User: The target is the bacterial Plasmid pRiA4b Orf3-like domain-containing protein.

Target sequence: MKTFIFRTKLLSDKKVAREIEVLENTNLYKLAGAIVDAYDFDFDHCFGFFSKITDGLCFDSERKYELFTDIPDVEQTGAGSVEKTKIGGVWRAAGDKMLFLFDYGDDWRFVVELVGFGEKRQRTKYPRLLKKVGIAPPQYEEVGEEENM

Starting minibinder: MESKELEKAIIKLKLAERKVRELKQKGYSKKTLFLILELSFRKEMEKIKNPDDRKEFKKIFKKIFKAIRR

Backbone model:
Amino acid sequence: MKTFIFRTKLLSDKKVAREIEVLENTNLYKLAGAIVDAYDFDFDHCFGFFSKITDGLCFDSERKYELFTDIPDVEQTGAGSVEKTKIGGVWRAAGDKMLFLFDYGDDWRFVVELVGFGEKRQRTKYPRLLKKVGIAPPQYEEVGEEENM
Amino acid sequence: MESKELEKAIIKLKLAERKVRELKQKGYSKKTLFLILELSFRKEMEKIKNPDDRKEFKKIFKKIFKAIRR
């Protein structure tokens, strides 16, 4: 079975990076979870993958995939389903990139680049963290900054 | 007119906050509560065209999130 190797970088600080190997049949929901876990964040927010790689408005991306695209009483955004979309339908060749936006309020942004392919290893758990560069920032501000001096 | 888009978005977000607080009392998980609020934010943010109003709406949203997250 083929694997995909992704390099993820914080848009705000590209020195903080993670490389993750996932199976080729991985959907975007599982990829999102793997990225969030690689930065030691809790997987507790909405997210999407967007073709516009920007620190500004990305919701008008031509290609976009978001969580909860078919919820009743919510206006459709035109985004594809992260659960029904496999990574091979989004990244086709090494060098292809997408923006991963996690937490629509705190606006955590990652550039997710396909850097290559591998072969599934026996007795190996996937997703697999291949490389960890830099210290991930805390997901949430420390309590003392808002309550005390 | 820019303020009217922001005012409409704030009203919608506060209605979602009210619903989320009711669901919290019913024992729904914090993750479910956050997802409802973030979806409301996502839909309304798309409608706000003024960048300064978007920044203000984001600040209001973050305050509500911190209160629910507690």

All structures and outcomes here are computed predictions, with no lab measurement behind them.

The first trial is L35Y, at a binder leucine that rests against target H45, C46 and F68. I need a binder at least as good as the starting design. Does this one clear that bar?

Advisor: Yes, it is predicted to surpass it by far and becomes the current lead. Y35, on the binder's second helix, keeps target H45 and F68 and trades C46 for L67, while binder K58 gains a hydrogen bond to the target's Y104 backbone. The larger, polar-tipped ring probably fits this patch better.

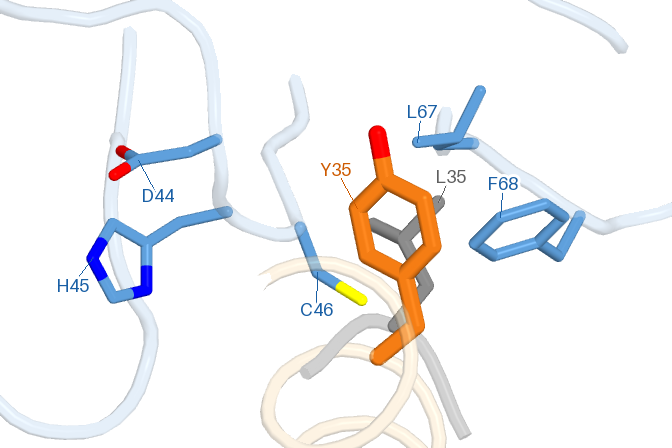
L35Y, with the old side chain in gray, the new one in orange, and target residues including H45, L67 and F68 in blue. Each close-up shows one of several predicted models, with close polar atoms joined by dashes; the text counts only contacts that most of the models share.

User: Would Y35F, changing that ring against target H45, L67 and F68, be a step backward?

Advisor: Yes, predicted binding worsens sharply, so Y35 stays. Phenylalanine keeps those neighbors and adds target C46, but binder K58 loses its hydrogen bond. The hydroxyl evidently matters, though no direct partner for it is apparent.

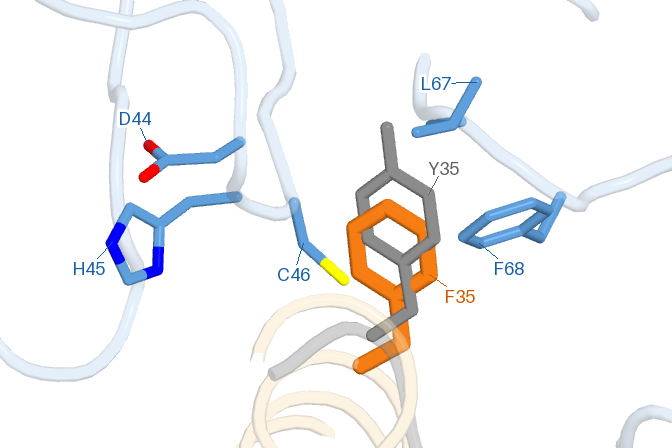
Y35F beside target H45, C46, L67 and F68.

User: Binder E38 hydrogen-bonds to target H45 and the backbones of C46 and Y104. My colleague thinks E38D binds more poorly than the current lead. Is that true?

Advisor: Yes, the prediction sides with your colleague, and E38 stays. D38 still bonds to target H45 and C46 but loses Y104. One carbon shorter, it probably cannot bridge the two loops.

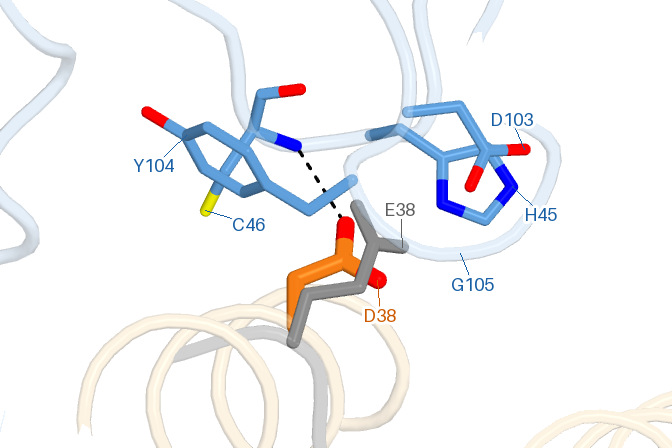
E38D beside target H45, C46, D103 and Y104.

User: In the second helix, K43 touches target V74 and E75, while E46 touches target T77 and forms a salt bridge with K64. Is K43Q+E46M at least as good as the current lead?

Advisor: Yes, it is predicted to be better, and both mutations join Y35 in the current lead. Q43 only grazes its old neighbors, while M46 settles against target L57, F59 and D60. That largely hydrophobic contact may outweigh the lost salt bridge, but this trial cannot separate the two mutations.

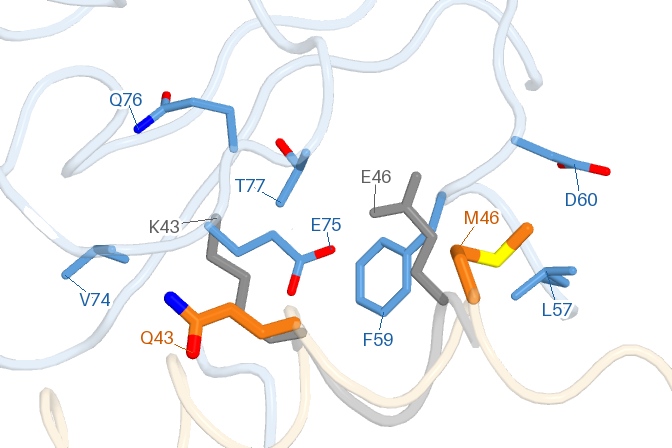
K43Q+E46M beside target L57, F59, D60, V74 and E75.

User: Binder F34 leans on target H45. Would F34Y set the binder back?

Advisor: No, in the model it is more like standing still, so F34 stays. Tyrosine meets the same histidine, and its hydroxyl appears to add nothing.

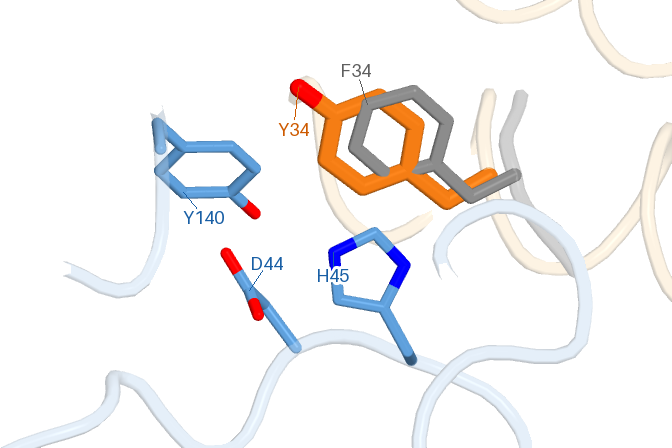
F34Y beside target D44, H45 and Y140.

User: M46K replaces the methionine lying against target L57, F59 and D60. Is my colleague right to expect weaker binding than the current lead's?

Advisor: Yes, predicted binding is weaker, so M46 stays. Lysine leaves that patch to touch target T77 and hydrogen-bond to the Q76 backbone. Both charged residues seen here turn toward T77, suggesting that the L57 and F59 patch calls for a nonpolar side chain.

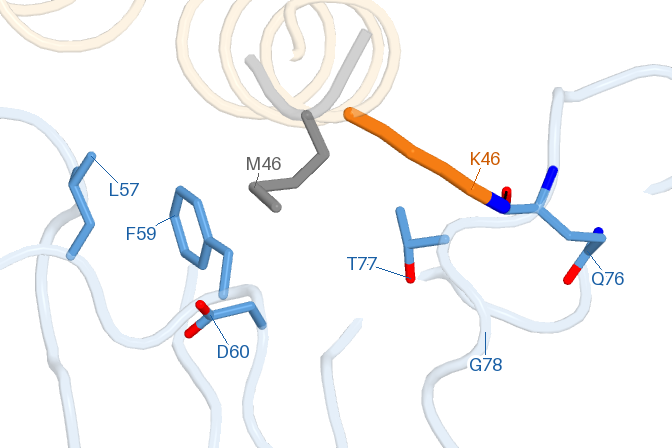
M46K beside target L57, F59, Q76 and T77.

User: Binder F41 contacts target F59. Does F41Y measure up to the current lead?

Advisor: Yes, it is predicted to match it, and the lead is unchanged. Y41 touches target Y104 as well as F59, so either aromatic ring seems to serve.

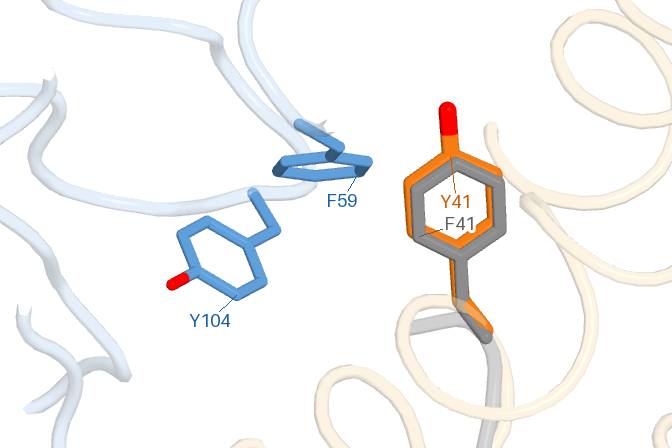
F41Y beside target F59 and Y104.

User: Binder K31 sits against target D44, and binder F34 against target H45. Would K31G+F34Y lose ground?

Advisor: No, computed binding holds about level, and neither mutation is kept. G31 hardly reaches target D44, but binder Y34 and Y35 now touch it, and Y34 retains H45. Since F34Y alone is neutral too, the lysine looks dispensable in this setting.

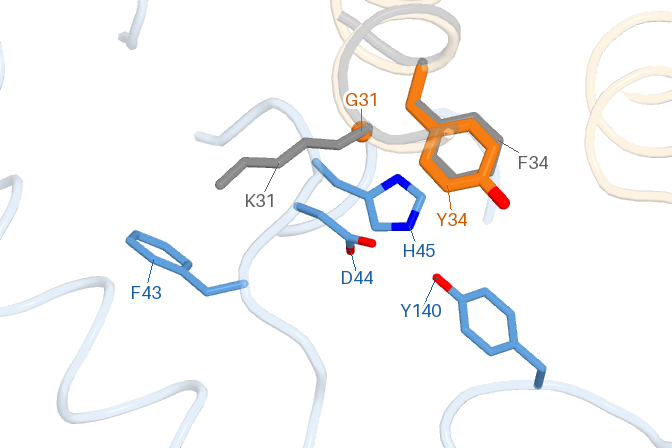
K31G+F34Y beside target F43, D44 and H45.

User: R69, on the binder's third helix, forms a salt bridge with target D106 and lies against Y140. My colleague suspects R69M weakens binding. What is your opinion?

Advisor: Predicted binding is comparable, and R69 stays. Methionine keeps the contact with target Y140 without the salt bridge, which suggests that this charge pair contributes little.

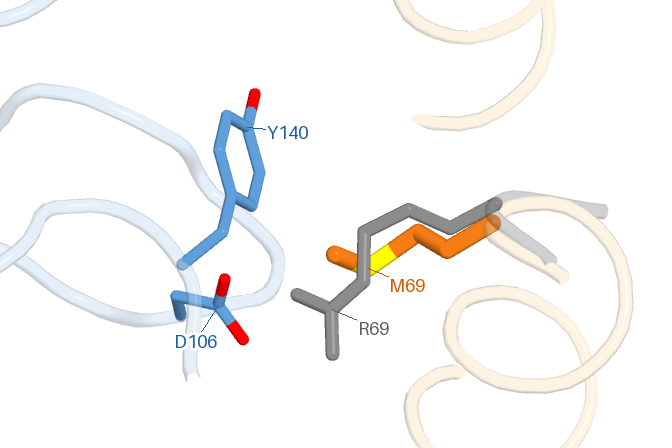
R69M beside target D106 and Y140.

User: F34Q removes the ring next to target H45. Does it meet the standard of the current lead?

Advisor: Yes, it is modelled as about equal, though it is not carried forward. Q34 still touches target H45 and adds a hydrogen bond to the D44 backbone, perhaps making up for the ring.

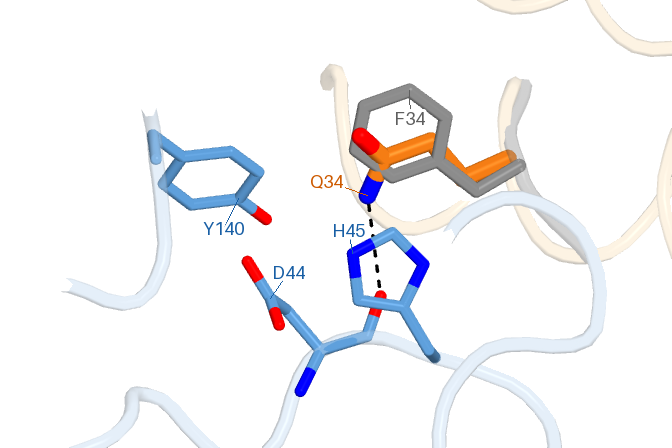
F34Q beside target D44, H45 and Y140.

User: Binder M45 touches target F59, and binder R69 meets target D106 and Y140. Would M45G+R69Y be a step backward?

Advisor: Yes, predicted binding worsens, and the pair is dropped. Neither new residue holds a consistent target contact, and binder M46 swings from target L57 and F59 to E75 and Q76. Glycine may cost both packing and helix stability, but R69Y could share the blame.

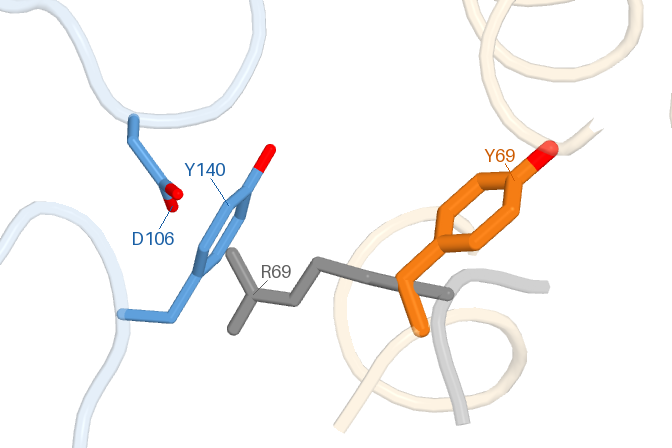
R69Y beside target D106 and Y140.

User: Binder R42 forms a salt bridge with target E66 and presses against F59, T77 and Y104, near the target's positive K64. Does R42N bind more poorly than the current lead, as my colleague believes?

Advisor: Yes, far more poorly by prediction, so R42 stays. The variant cannot be placed reliably on the target, leaving its contacts unknown. Short, neutral asparagine presumably supplies neither arginine's reach nor its charge pairing.

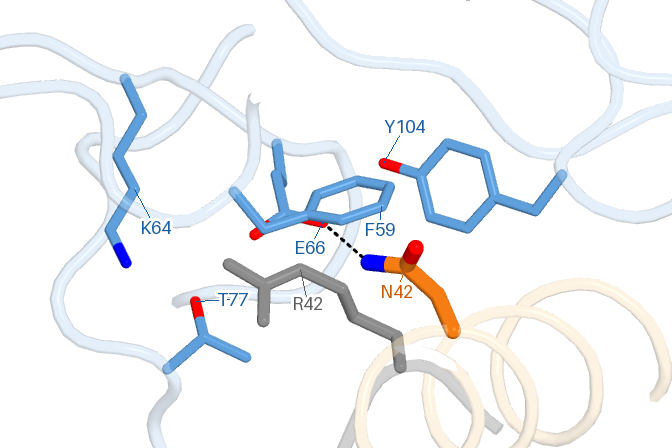
R42N with target F59, K64, E66, T77 and Y104.

User: E38L+R42N changes that arginine along with the glutamate bonded to target H45, C46 and Y104. Does it clear the bar set by the current lead?

Advisor: No, it is predicted to fall far short and is set aside. No dependable binding arrangement emerges. Leucine cannot make glutamate's hydrogen bonds, but R42N alone already causes a large drop, so leucine's share is unknown.

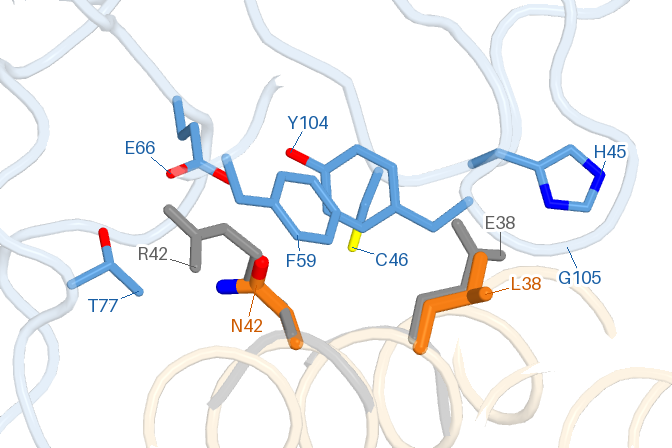
E38L+R42N laid onto the earlier design's pose, with target H45, C46, E66 and Y104.

User: F61, on the binder's third helix, rests on target Y104 and G105. Would F61W be a setback?

Advisor: Yes, a large one in predicted binding, so F61 stays. W61 only brushes target G105, and the binder shifts. Some contacts form, such as binder I36 with target I71, but binder K31, E38 and F41 lose their packing against target D44, Y104 and F59, respectively. Tryptophan is probably too bulky here.

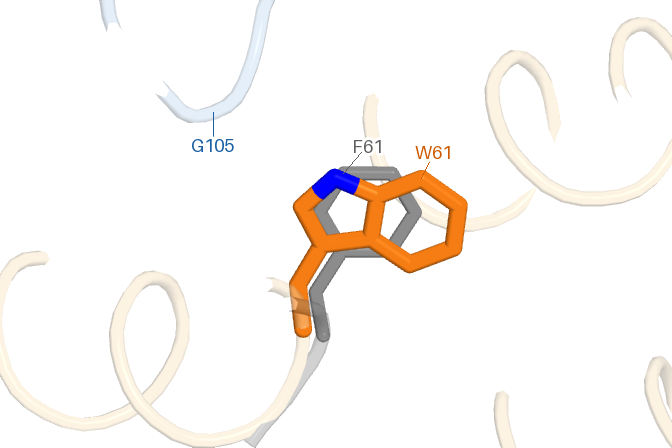
F61W beside target G105, with the old binder laid onto the new pose.

User: My colleague expects F34H, swapping the ring against target H45, to bind less well than the current lead. Do you agree?

Advisor: No, computed binding is comparable, and F34 remains. H34 touches target H45 and hydrogen-bonds to the D44 backbone, as glutamine does. This position seems tolerant.

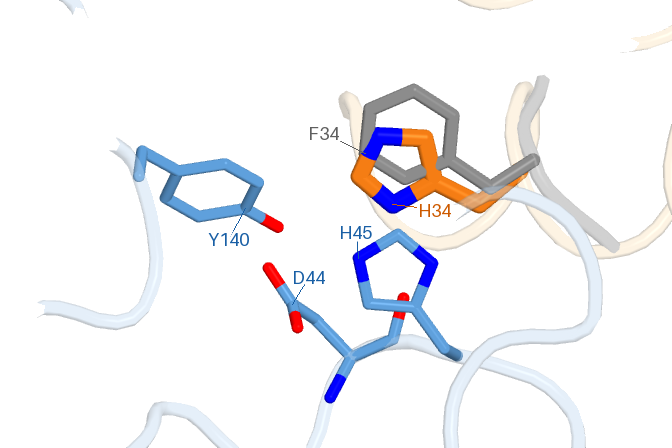
F34H beside target D44, H45 and Y140.

User: E38I+R42N replaces the binder's links to target H45, C46, Y104 and E66. Does it hold its own against the current lead?

Advisor: No, its predicted binding is far worse, and the lead stands. The model finds no trustworthy placement. Isoleucine lacks a polar group for those bonds, but R42N again masks any separate effect.

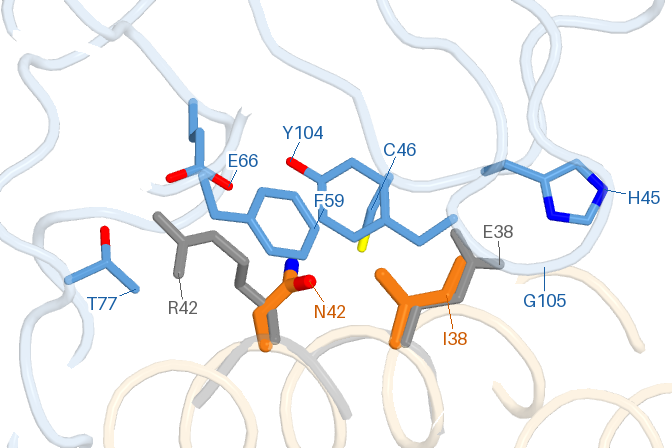
E38I+R42N laid onto the earlier design's pose, with target H45, C46, E66 and Y104.

User: Binder F65, in the third helix, contacts target H45, D103 and G105. Would F65Q be a step backward?

Advisor: No, it is a predicted step forward and becomes the current lead. Q65 hydrogen-bonds to target D103. Binder K58 and K62 now touch target G105, and K58 bonds to the Y104 backbone, a link that also appears in the weaker M46K variant. An amide likely suits this acidic loop better than a nonpolar ring.

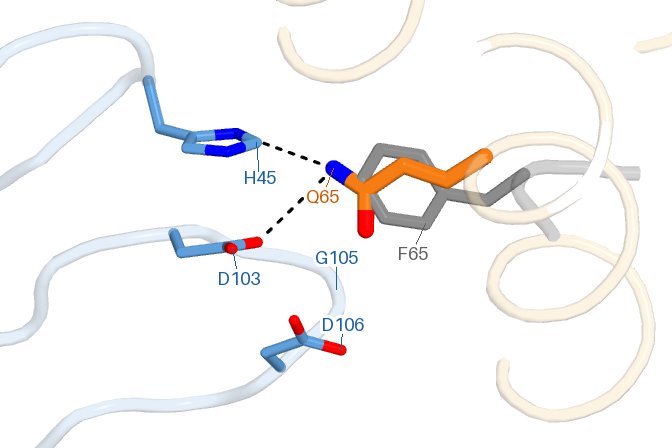
F65Q beside target H45, D103, G105 and D106.

User: Which design is best overall?

Advisor: L35Y+K43Q+E46M+F65Q, which is predicted to bind far better than the start, with a confidently modelled interface.

Final sequence: MESKELEKAIIKLKLAERKVRELKQKGYSKKTLFYILELSFRQEMMKIKNPDDRKEFKKIFKKIQKAIRR

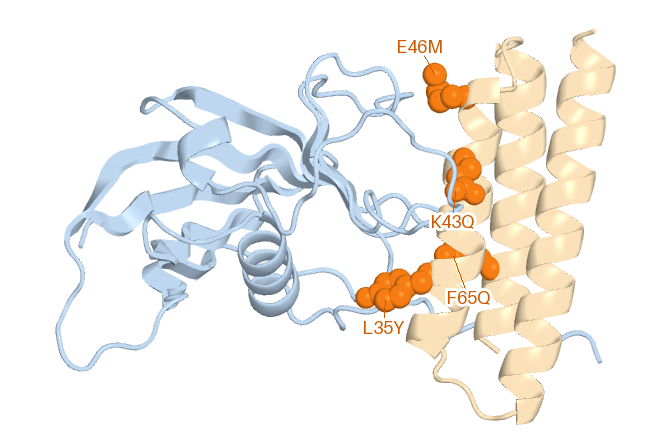
The whole final complex, with the target in pale blue, the binder in pale orange, and side chains that differ from the start as orange spheres.

User: What does this target want from a binder?

Advisor: The predictions favor a second helix with tyrosine at 35 against target H45, L67 and F68, glutamate at 38 spanning the target's H45 and Y104 loops, and arginine at 42 paired with target E66. They also favor methionine at 46 on target L57 and F59, and possibly methionine at 45. On the third helix, they prefer phenylalanine at 61 beside target G105 and glutamine at 65 bonding to target D103.

Binder positions 34 and 41 tolerate the substitutions tried, as does 31 alongside F34Y, and 69 accepts methionine. The predictions argue against removing the hydroxyl at 35, shortening 38 or 42, placing lysine at 46, enlarging 61 to tryptophan, or combining M45G with R69Y.